# An antibody Fv against a PadR-family domain

The target is a Flavobacteriaceae protein containing the N-terminal domain of a PadR transcription regulator. The binder, an antibody Fv, covers a site made of helices, strands and loops with many charged side chains.

Target sequence: MSYYGITIQQLKILSLIETDEKYGYQILKELDDQILLGSLYNSLKSLERKGFVKSRWGDEINQAGRRKYYRITAEGQNCFDTLKGEMLTNFGLTSI

Starting Fv: VH: QVQLQESGPGLVKPSQTLSLTCSFSGFPSSVAYMTAGWIRQPSGKGLEWLAYINPKNKKSYNPSLKSRLTISKDTSKNQVSLKITSVTAADTAVYFCARVRGRSFDYWGQGTLVTVSS VL: DIQMTQSTSSLSASVGDRVTITCRASQRIDGKLAWYQQKPGKAVKLLIYYADILQSGVPSRFSGSGSGTDYTLTISSLQQEDFATYFCQQNWNRPVTFGQGTKLEIK

Co-folded model of the target and the binder:
């Protein structure tokens, strides 16, 4: 089993930004407000430090309040794909 | 190794339906959990997006061709298919399948040439 | 539809050169831009996504930049294997559209 040193919460975050970049409040809402905002940003900082996420500030012309968007990197995508594939293999798709 | 492989008829007569299939292999997960799409390139010309289909089977089509296109997914065969009805010479192109990640196409097949000729 | 324009259709360059390829969108695309490399007989290769994120396995001599409507792909020190056609692509709005391509040739 591949080890990447990420939490289940961080894996959920990667799944949410896999298909499109999102800003912090958007991610919080899609997690159904199950965690505190500070806990979310600590998770995002950790993911960014590991190189799995890269942030950017929104386009200045589109700025309706400056938003920080989080984007999955190629390394983050590989991490997510590997862990997802191992989970599916180890727990059997047809058994669950 | 990750591979996408297009399969098509090679030659199609005008007014017929062009059917294309893309087989996925070597990926960590099934096509059921992927967004996949089709792009074409006429000889010596640019790339034209045709369609993609997401894990929830939501389909997106290029509006200029929407009435003639059908994209579908067969998860049991790990394949994605495209049909183009009422083809003309303008549909002659190399057809690529690709996986969609984020807002880009991160893996492509090598392409299959389809010629529409009388 | 968002039109993507690559104003240069062909560039001649030598190994070791710094090469810049440009792409302009007909409206702002908020960094939703990708760069691709195409060689005859080979699968198209993604280089850069979200304007400036390097795809896995792509050499660090490739980089992307830009915002709004104007985007660039830079190859810092051209290698023999980099002679190819390069396309930009936006996915800000449907339909997904591509630039016409810039062919990079040996001088």
């Amino acid at each position: 089993m591949s080890y990447y040193g990420i939490t289940i919460q961080q894996l959920k975050i990667l799944s949410l930004i896999e298909t499109d970049e999102k800003y912090g409040y958007q991610i919080l809402k899609e997690l159904d407000d199950q965690i505190l905002l500070g806990s979310l940003y600590n998770s995002l900082k950790s993911l960014e430090r590991k190189g799995f996420v890269k942030s950017r500030w929104g386009d200045e012309i589109n700025q309706a309040g400056r938003r920080k968007y989080y984007r999955i990197t190629a390394e983050g995508q590989n991490c997510f794909d590997t862990l997802k594939g191992e989970m599916l293999t180890n727990f059997g798709l047809t058994s669950i | 190794q990750v591979q996408l492989q297009e399969s098509g008829p090679g030659l199609v007569k005008p007014s017929q339906t062009l059917s294309l299939t893309c087989s996925f292999s070597g990926f960590p997960s099934s096509v059921a959990y992927m967004t996949a799409g089709w792009i074409r390139q006429p000889s010596g010309k640019g790339l034209e997006w045709l369609a993609y289909i997401n894990p929830k089977n939501k389909k997106s089509y290029n509006p200029s061709l929407k009435s003639r296109l059908t994209i579908s997914k067969d998860t049991s065969k790990n394949q994605v298919s495209l049909k183009i009805t009422s083809v003309t010479a303008a549909d002659t192109a190399v057809y690529f399948c690709a996986r969609v990640r984020g807002r880009s196409f991160d893996y492509w097949g090598q392409g299959t040439l389809v010629t529409v000729s009388s | 539809d968002i039109q993507m324009t690559q104003s240069t259709s062909s560039l001649s360059a030598s190994v070791g050169d710094r090469v810049t390829i440009t792409c302009r969108a007909s409206q702002r695309i908020d960094g939703k831009l990708a760069w691709y490399q195409q060689k005859p007989g080979k699968a198209v290769k993604l280089l850069i996504y979200y304007a400036d994120i390097l795809q896995s396995g792509v050499p660090s001599r490739f980089s992307g930049s830009g915002s709004g409507t104007d985007y660039t792909l830079t190859i810092s020190s051209l290698q023999q294997e980099d002679f190819a056609t390069y396309f930009c692509q936006q996915n800000w709005n449907r339909p997904v559209t591509f630039g016409q391509g810039t062919k990079l040739e040996i001088k």

Structures and binding outcomes alike are computational estimates, and none has been measured. Numbering runs sequentially along each chain and follows no antibody scheme. Binder residues carry the label VH or VL, and all others belong to the target.

At the start, VH Arg101 forms salt bridges with target Glu18 and Asp81, and VH Arg103 with Asp20. VL Arg28, VL Asp30, VL Lys32 and VL Asp52 pair with target Asp59, Arg56, Glu21 and Arg71, respectively. Each step mutates the baseline, the best design so far, and is compared with it.

## CDR-L2 and CDR-H3

Step 1 makes VL I53L in CDR-L2, where the isoleucine rests against target strand residues Lys54 and Arg71. The predicted binding call is a large gain. Leucine touches the same residues, so the contacts alone do not explain the change. Moving the side-chain branch away from the backbone may give a better fit against their aliphatic stems. The mutation enters the baseline.

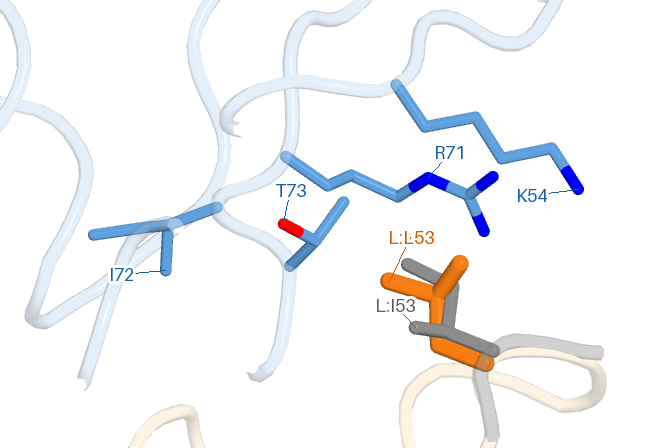
VL I53L, with the old side chain in gray, the new one in orange, and target Lys54, Arg71, Ile72 and Thr73 in blue. The close-ups each come from a single predicted structure, whose polar contacts are dashed; the description keeps to bonds found in a majority of the models.

Step 2 makes VH G102A in CDR-H3, where the glycine only grazes target Glu18 and Thr19. Modelled binding surpasses that of the baseline. The alanine backbone now hydrogen-bonds to the backbone of Glu18. Alanine is less flexible than glycine and may favor a loop shape that allows this bond. The mutation is carried forward.

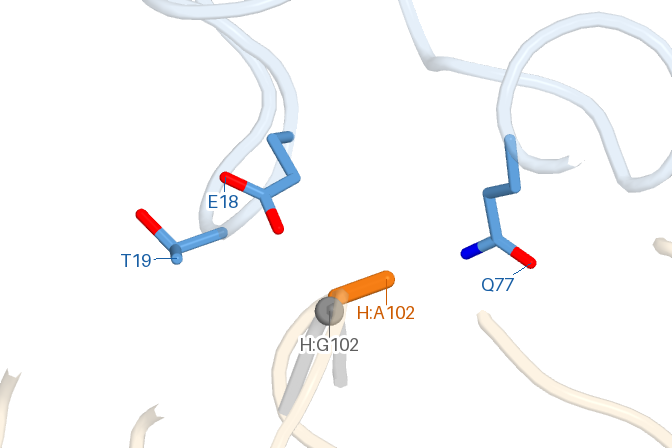
VH G102A beside target Glu18, Thr19 and Gln77.

## The VL framework beside CDR-L2

Step 3 makes VL Y49A. This framework tyrosine hydrogen-bonds to the target backbone at Ile72 and Ala74. The computed result is a regression, and the baseline stands. Alanine keeps no stable contact, and VL Leu53 shifts from Arg71 to Thr73. VH Arg99 gains a salt bridge with Asp81 and VL Tyr50 settles against Glu21, but these apparently do not make up for the missing tyrosine.

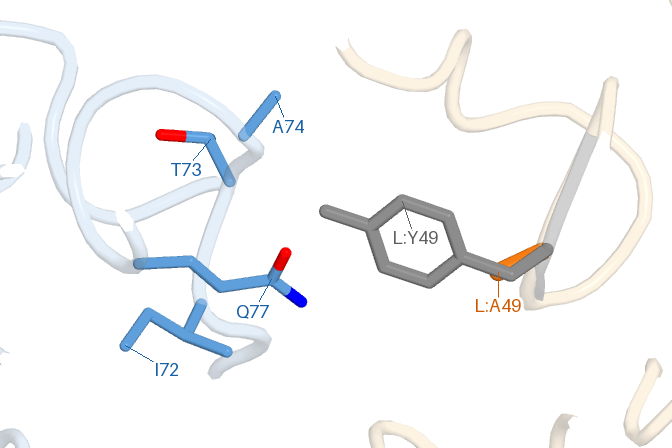
VL Y49A near target Ile72, Thr73, Ala74 and Gln77.

Step 4 makes VL Y49T, replacing the same backbone-binding tyrosine. Against the baseline, predicted binding logs as far worse, and the mutation is dropped. Threonine also has no lasting contact with the target, although VL Tyr50 again meets Glu21. A hydroxyl on so short a side chain probably cannot reach the target backbone. The contacts do not explain why the loss exceeds that with alanine.

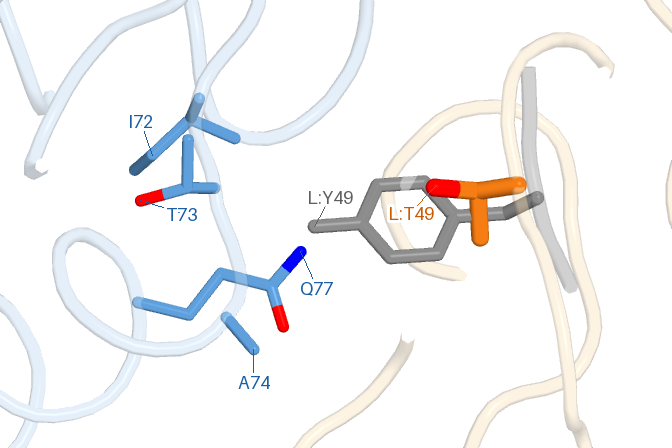
VL Y49T near target Ile72, Thr73, Ala74 and Gln77.

## CDR-H1 and positions across both chains

Step 5 makes VH P28S in CDR-H1, where the proline lies against target helix residue Asp81. The mutation is predicted to be neutral for binding and is not kept. Serine only brushes Asp81 and Gly85, and VH Tyr33 loses its packing against Lys84. The proline contact therefore seems to contribute little.

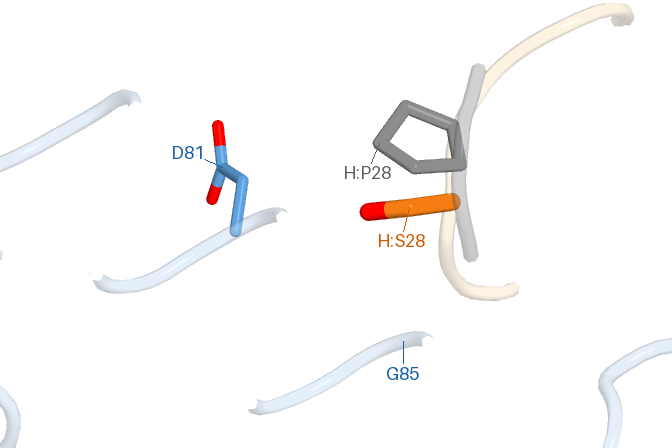
VH P28S beside target Asp81 and Gly85.

Step 6 combines VH Y33W with VL R28Y. The CDR-H1 tyrosine lies against target Lys84 and Leu88, while the CDR-L1 arginine forms a salt bridge with Asp59 and hydrogen-bonds to its backbone. The computed binding call is no change, so neither is kept. Tryptophan retains the packing and adds a backbone hydrogen bond to Lys84. VL Tyr28 rests on Asp59 and hydrogen-bonds to it, and VH Arg99 pairs with Asp81. Both mutations may be neutral, or their effects may cancel.

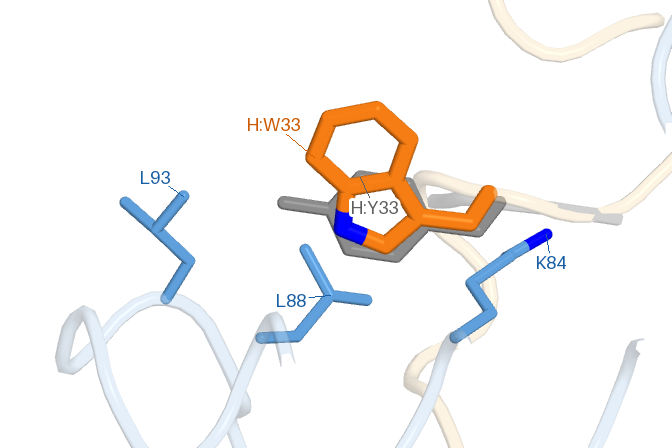
VH Y33W with target Lys84, Leu88 and Leu93.

Step 7 combines VL Y49T with VL S56I. The tyrosine bonds to the backbone of target Ile72 and Ala74, and the CDR-L2 serine skims Ala74 and Asn78. Predicted binding trails the baseline by a wide margin, and the pair is dropped. Threonine again loses the backbone bonds, while isoleucine packs against Ala74 and Glu75. The contacts of VH Arg99 with Asp81 and VL Tyr50 with Glu21 also appear. Since VL Y49T alone gives a large loss, it probably accounts for this one.

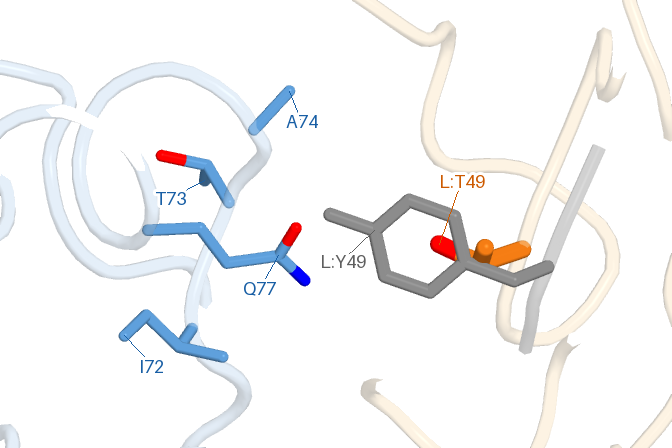
VL Y49T with target Ile72, Thr73, Ala74 and Gln77.

Step 8 combines VH Y33F with VH S60D. The tyrosine sits against target Lys84 and Leu88, and the CDR-H2 serine has no regular target partner. The prediction shows no change from the baseline, which stays in place. Phenylalanine makes only glancing contact with Lys84 and Leu88, and the aspartate finds no partner. Looser packing at VH position 33 seems tolerable in this combination.

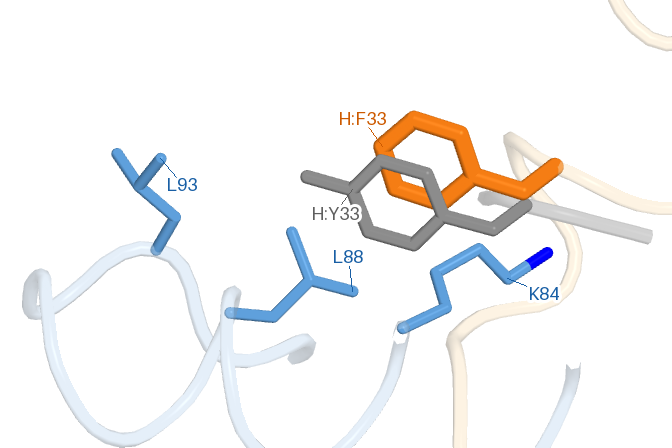
VH Y33F with target Lys84, Leu88 and Leu93.

Step 9 combines VH S29Y with VH Y33F, both in CDR-H1. The serine just reaches target Leu88, and the tyrosine lies against Lys84 and Leu88. Modelled binding comes out better, and both mutations join the baseline. VH Tyr29 stretches along the helix over Asp81, Lys84, Gly85 and Leu88, and hydrogen-bonds to Asp81. VH Phe33 keeps the old packing and adds a backbone hydrogen bond to Lys84. VH Arg99 also pairs with Asp81, and VL Tyr50 meets Glu21.

Target Gly85 has no side chain, which plausibly leaves room for a ring to lie flat on the helix. That makes VH Tyr29 the likelier source of the gain, but neither mutation is tested alone, so the credit stays with the pair.

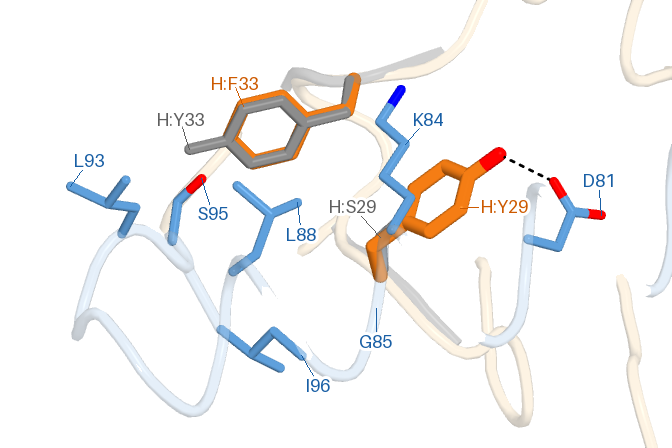
VH S29Y and VH Y33F among target residues including Asp81, Lys84, Gly85 and Leu88.

## The acidic target loops and CDR-L3

Step 10 makes VL R28H, replacing the arginine that forms a salt bridge with target loop residue Asp59. The mutation is expected to be neutral for binding and is left out. Histidine rests against Asp59 without the salt bridge. Together with step 6, this suggests that the charge is dispensable, perhaps because water competes for it or packing compensates.

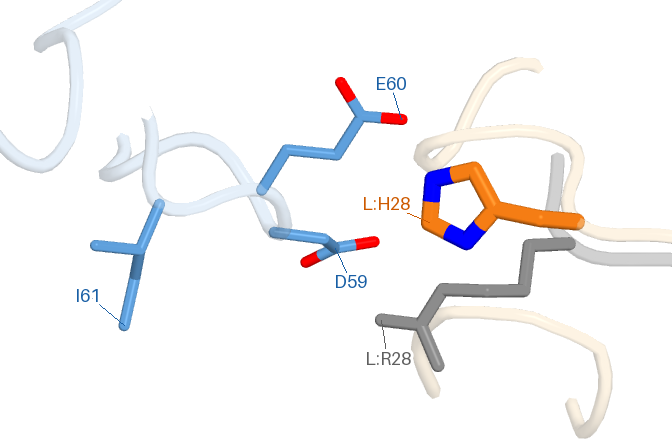
VL R28H beside target Asp59, Glu60 and Ile61.

Step 11 makes VH R103K in CDR-H3, where the arginine lies against target Asp20 and pairs with its charge. The predicted binding call is no change, and arginine stays. Lysine preserves both interactions and adds a bond from its backbone to that of Thr19. Either positive side chain appears to suit this acidic loop.

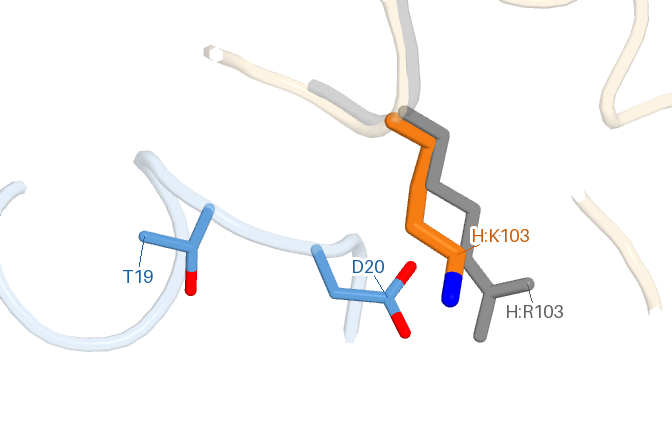
VH R103K beside target Thr19 and Asp20.

Step 12 makes VL R94T in CDR-L3, where the arginine has no sustained contact with the target. Computed binding resembles that of the baseline, and the mutation is not adopted. Threonine makes no stable contact either, as expected of a position outside the interface.

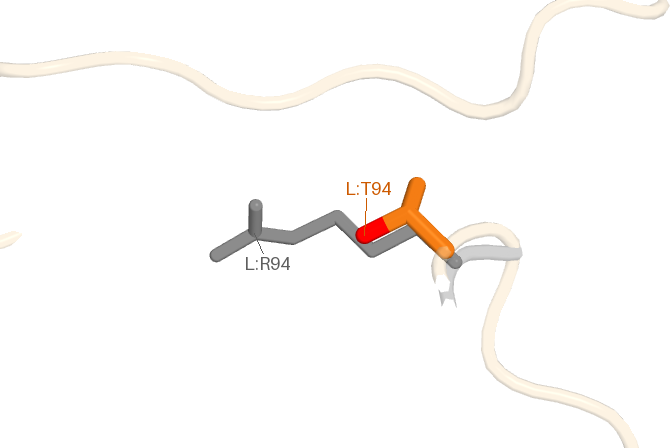
VL R94T, with no target residue close enough to be drawn.

## Around CDR-L2 and CDR-H1

Step 13 makes VL L53Q, replacing the leucine that lies across target Lys54 and Arg71. The modelled result is a regression from the baseline, so leucine stays. Glutamine still packs against Arg71 but loses Lys54. Its polar amide is probably a poorer match for the hydrocarbon portions of these long side chains.

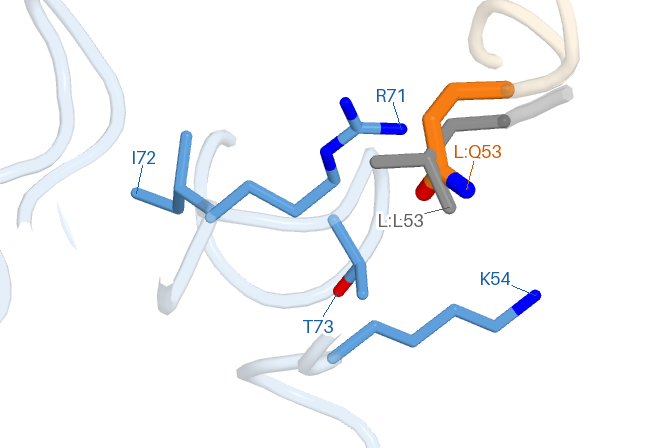
VL L53Q with target Lys54, Arg71, Ile72 and Thr73.

Step 14 combines VH F33Y with VL N93G. The phenylalanine sits against target Lys84 and Leu88, with a backbone hydrogen bond to Lys84, while the CDR-L3 asparagine has no regular partner. Predicted binding logs as equivalent, and the baseline holds. Tyrosine keeps those contacts and also reaches Thr94, while glycine stays off the target. Restoring this tyrosine has no evident cost, which supports VH Tyr29 as the main contributor in step 9, provided VL N93G is itself neutral.

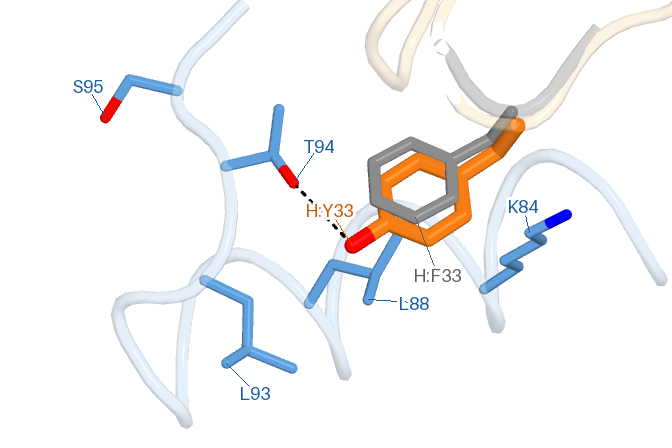
VH F33Y with target Lys84, Leu88, Leu93, Thr94 and Ser95.

Step 15 makes VL S56M, where the serine lightly touches target helix residues Ala74 and Asn78. The mutation is predicted to be neutral for binding and is not kept. Methionine packs against Ala74 and Glu75, as isoleucine does in step 7. The added contact may be too exposed to repay the cost of ordering a flexible side chain.

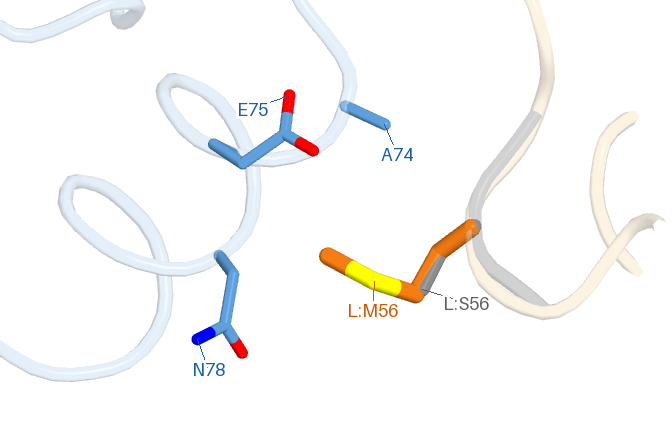
VL S56M beside target Ala74, Glu75 and Asn78.

Step 16 makes VL L53N, at the leucine resting on target Lys54 and Arg71. The computed binding call is a loss, and leucine remains. Asparagine hydrogen-bonds to Arg71 but packs against neither residue. As with glutamine, a polar group appears unable to replace a well-fitted nonpolar surface.

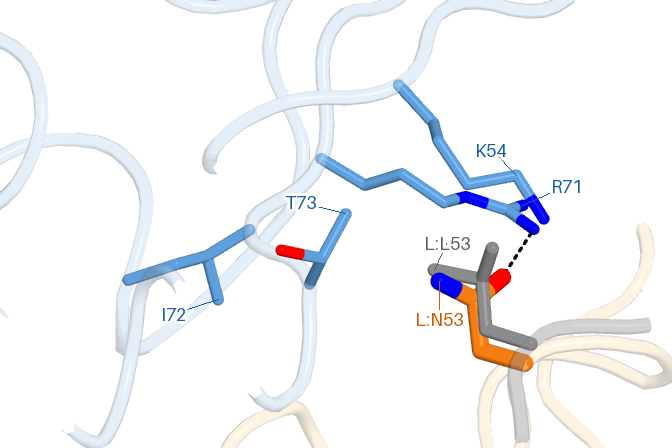
VL L53N with target Lys54, Arg71, Ile72 and Thr73.

Step 17 combines VH Y29F with VL Y49H. VH Tyr29 covers target Asp81, Lys84, Gly85 and Leu88 and hydrogen-bonds to Asp81, while VL Tyr49 bonds to the backbone of Ile72 and Ala74. Predicted binding trails that of the baseline, and neither mutation is kept. Phenylalanine loses the hydrogen bond and packs only against Asp81 and Lys84. Histidine keeps the bond to Ile72 but loses the one to Ala74. Both sites give up contacts, so the loss cannot be assigned to either alone.

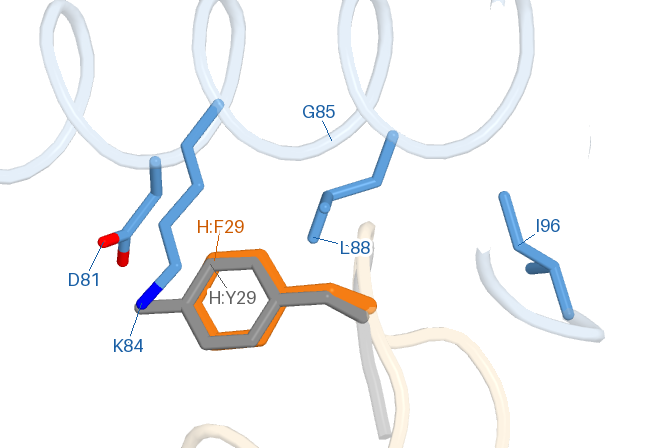
VH Y29F with target Asp81, Lys84, Gly85, Leu88 and Ile96.

## The whole interface

The best design in the series is the baseline from step 9, carrying VL I53L, VH G102A, VH S29Y and VH Y33F. It is predicted to bind far better than the starting Fv, and its interface is modelled with confidence.

Final Fv: VH: QVQLQESGPGLVKPSQTLSLTCSFSGFPYSVAFMTAGWIRQPSGKGLEWLAYINPKNKKSYNPSLKSRLTISKDTSKNQVSLKITSVTAADTAVYFCARVRARSFDYWGQGTLVTVSS VL: DIQMTQSTSSLSASVGDRVTITCRASQRIDGKLAWYQQKPGKAVKLLIYYADLLQSGVPSRFSGSGSGTDYTLTISSLQQEDFATYFCQQNWNRPVTFGQGTKLEIK

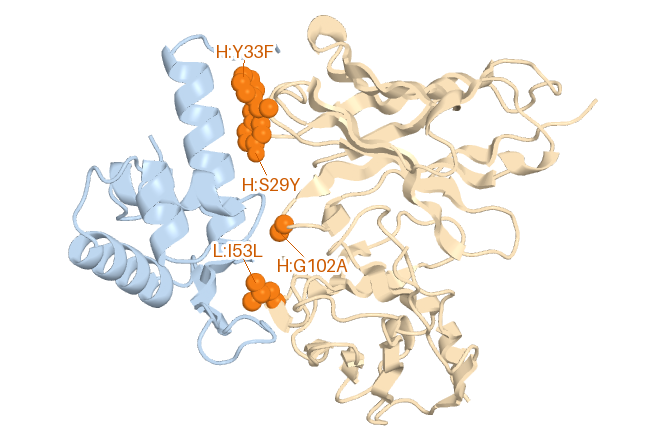
The final complex, with the target in pale blue, the binder in pale orange, and side chains that differ from the start as orange spheres.

The predictions favor a close fit where the target's strands meet VL. At VL position 53 they prefer leucine against Lys54 and Arg71, over both its isomer isoleucine and the polar amides. At VL position 49 they prefer tyrosine, which is long enough to hydrogen-bond to the backbone of Ile72 and Ala74.

Along the target helix from Asp81 to Leu88, the favored design has tyrosine at VH position 29 together with an aromatic residue at VH position 33, where phenylalanine and tyrosine appear comparable. Alanine is favored over glycine at VH position 102, possibly for loop shape, since its bond to Glu18 is not among the final design's stable contacts.

The favored design also matches the target's charges. VH Arg99 and VH Arg101 meet Asp81, VH Arg101 also meets Glu18, and either arginine or lysine at VH position 103 serves Asp20. VL Asp30, VL Lys32 and VL Asp52 keep their salt bridges, though their individual worth is untested.

Mutations at VH positions 28 and 60 and VL positions 28, 56, 93 and 94 show no predicted benefit. The clearest things to avoid, by these predictions, are a short side chain at VL position 49 and a polar amide at VL position 53.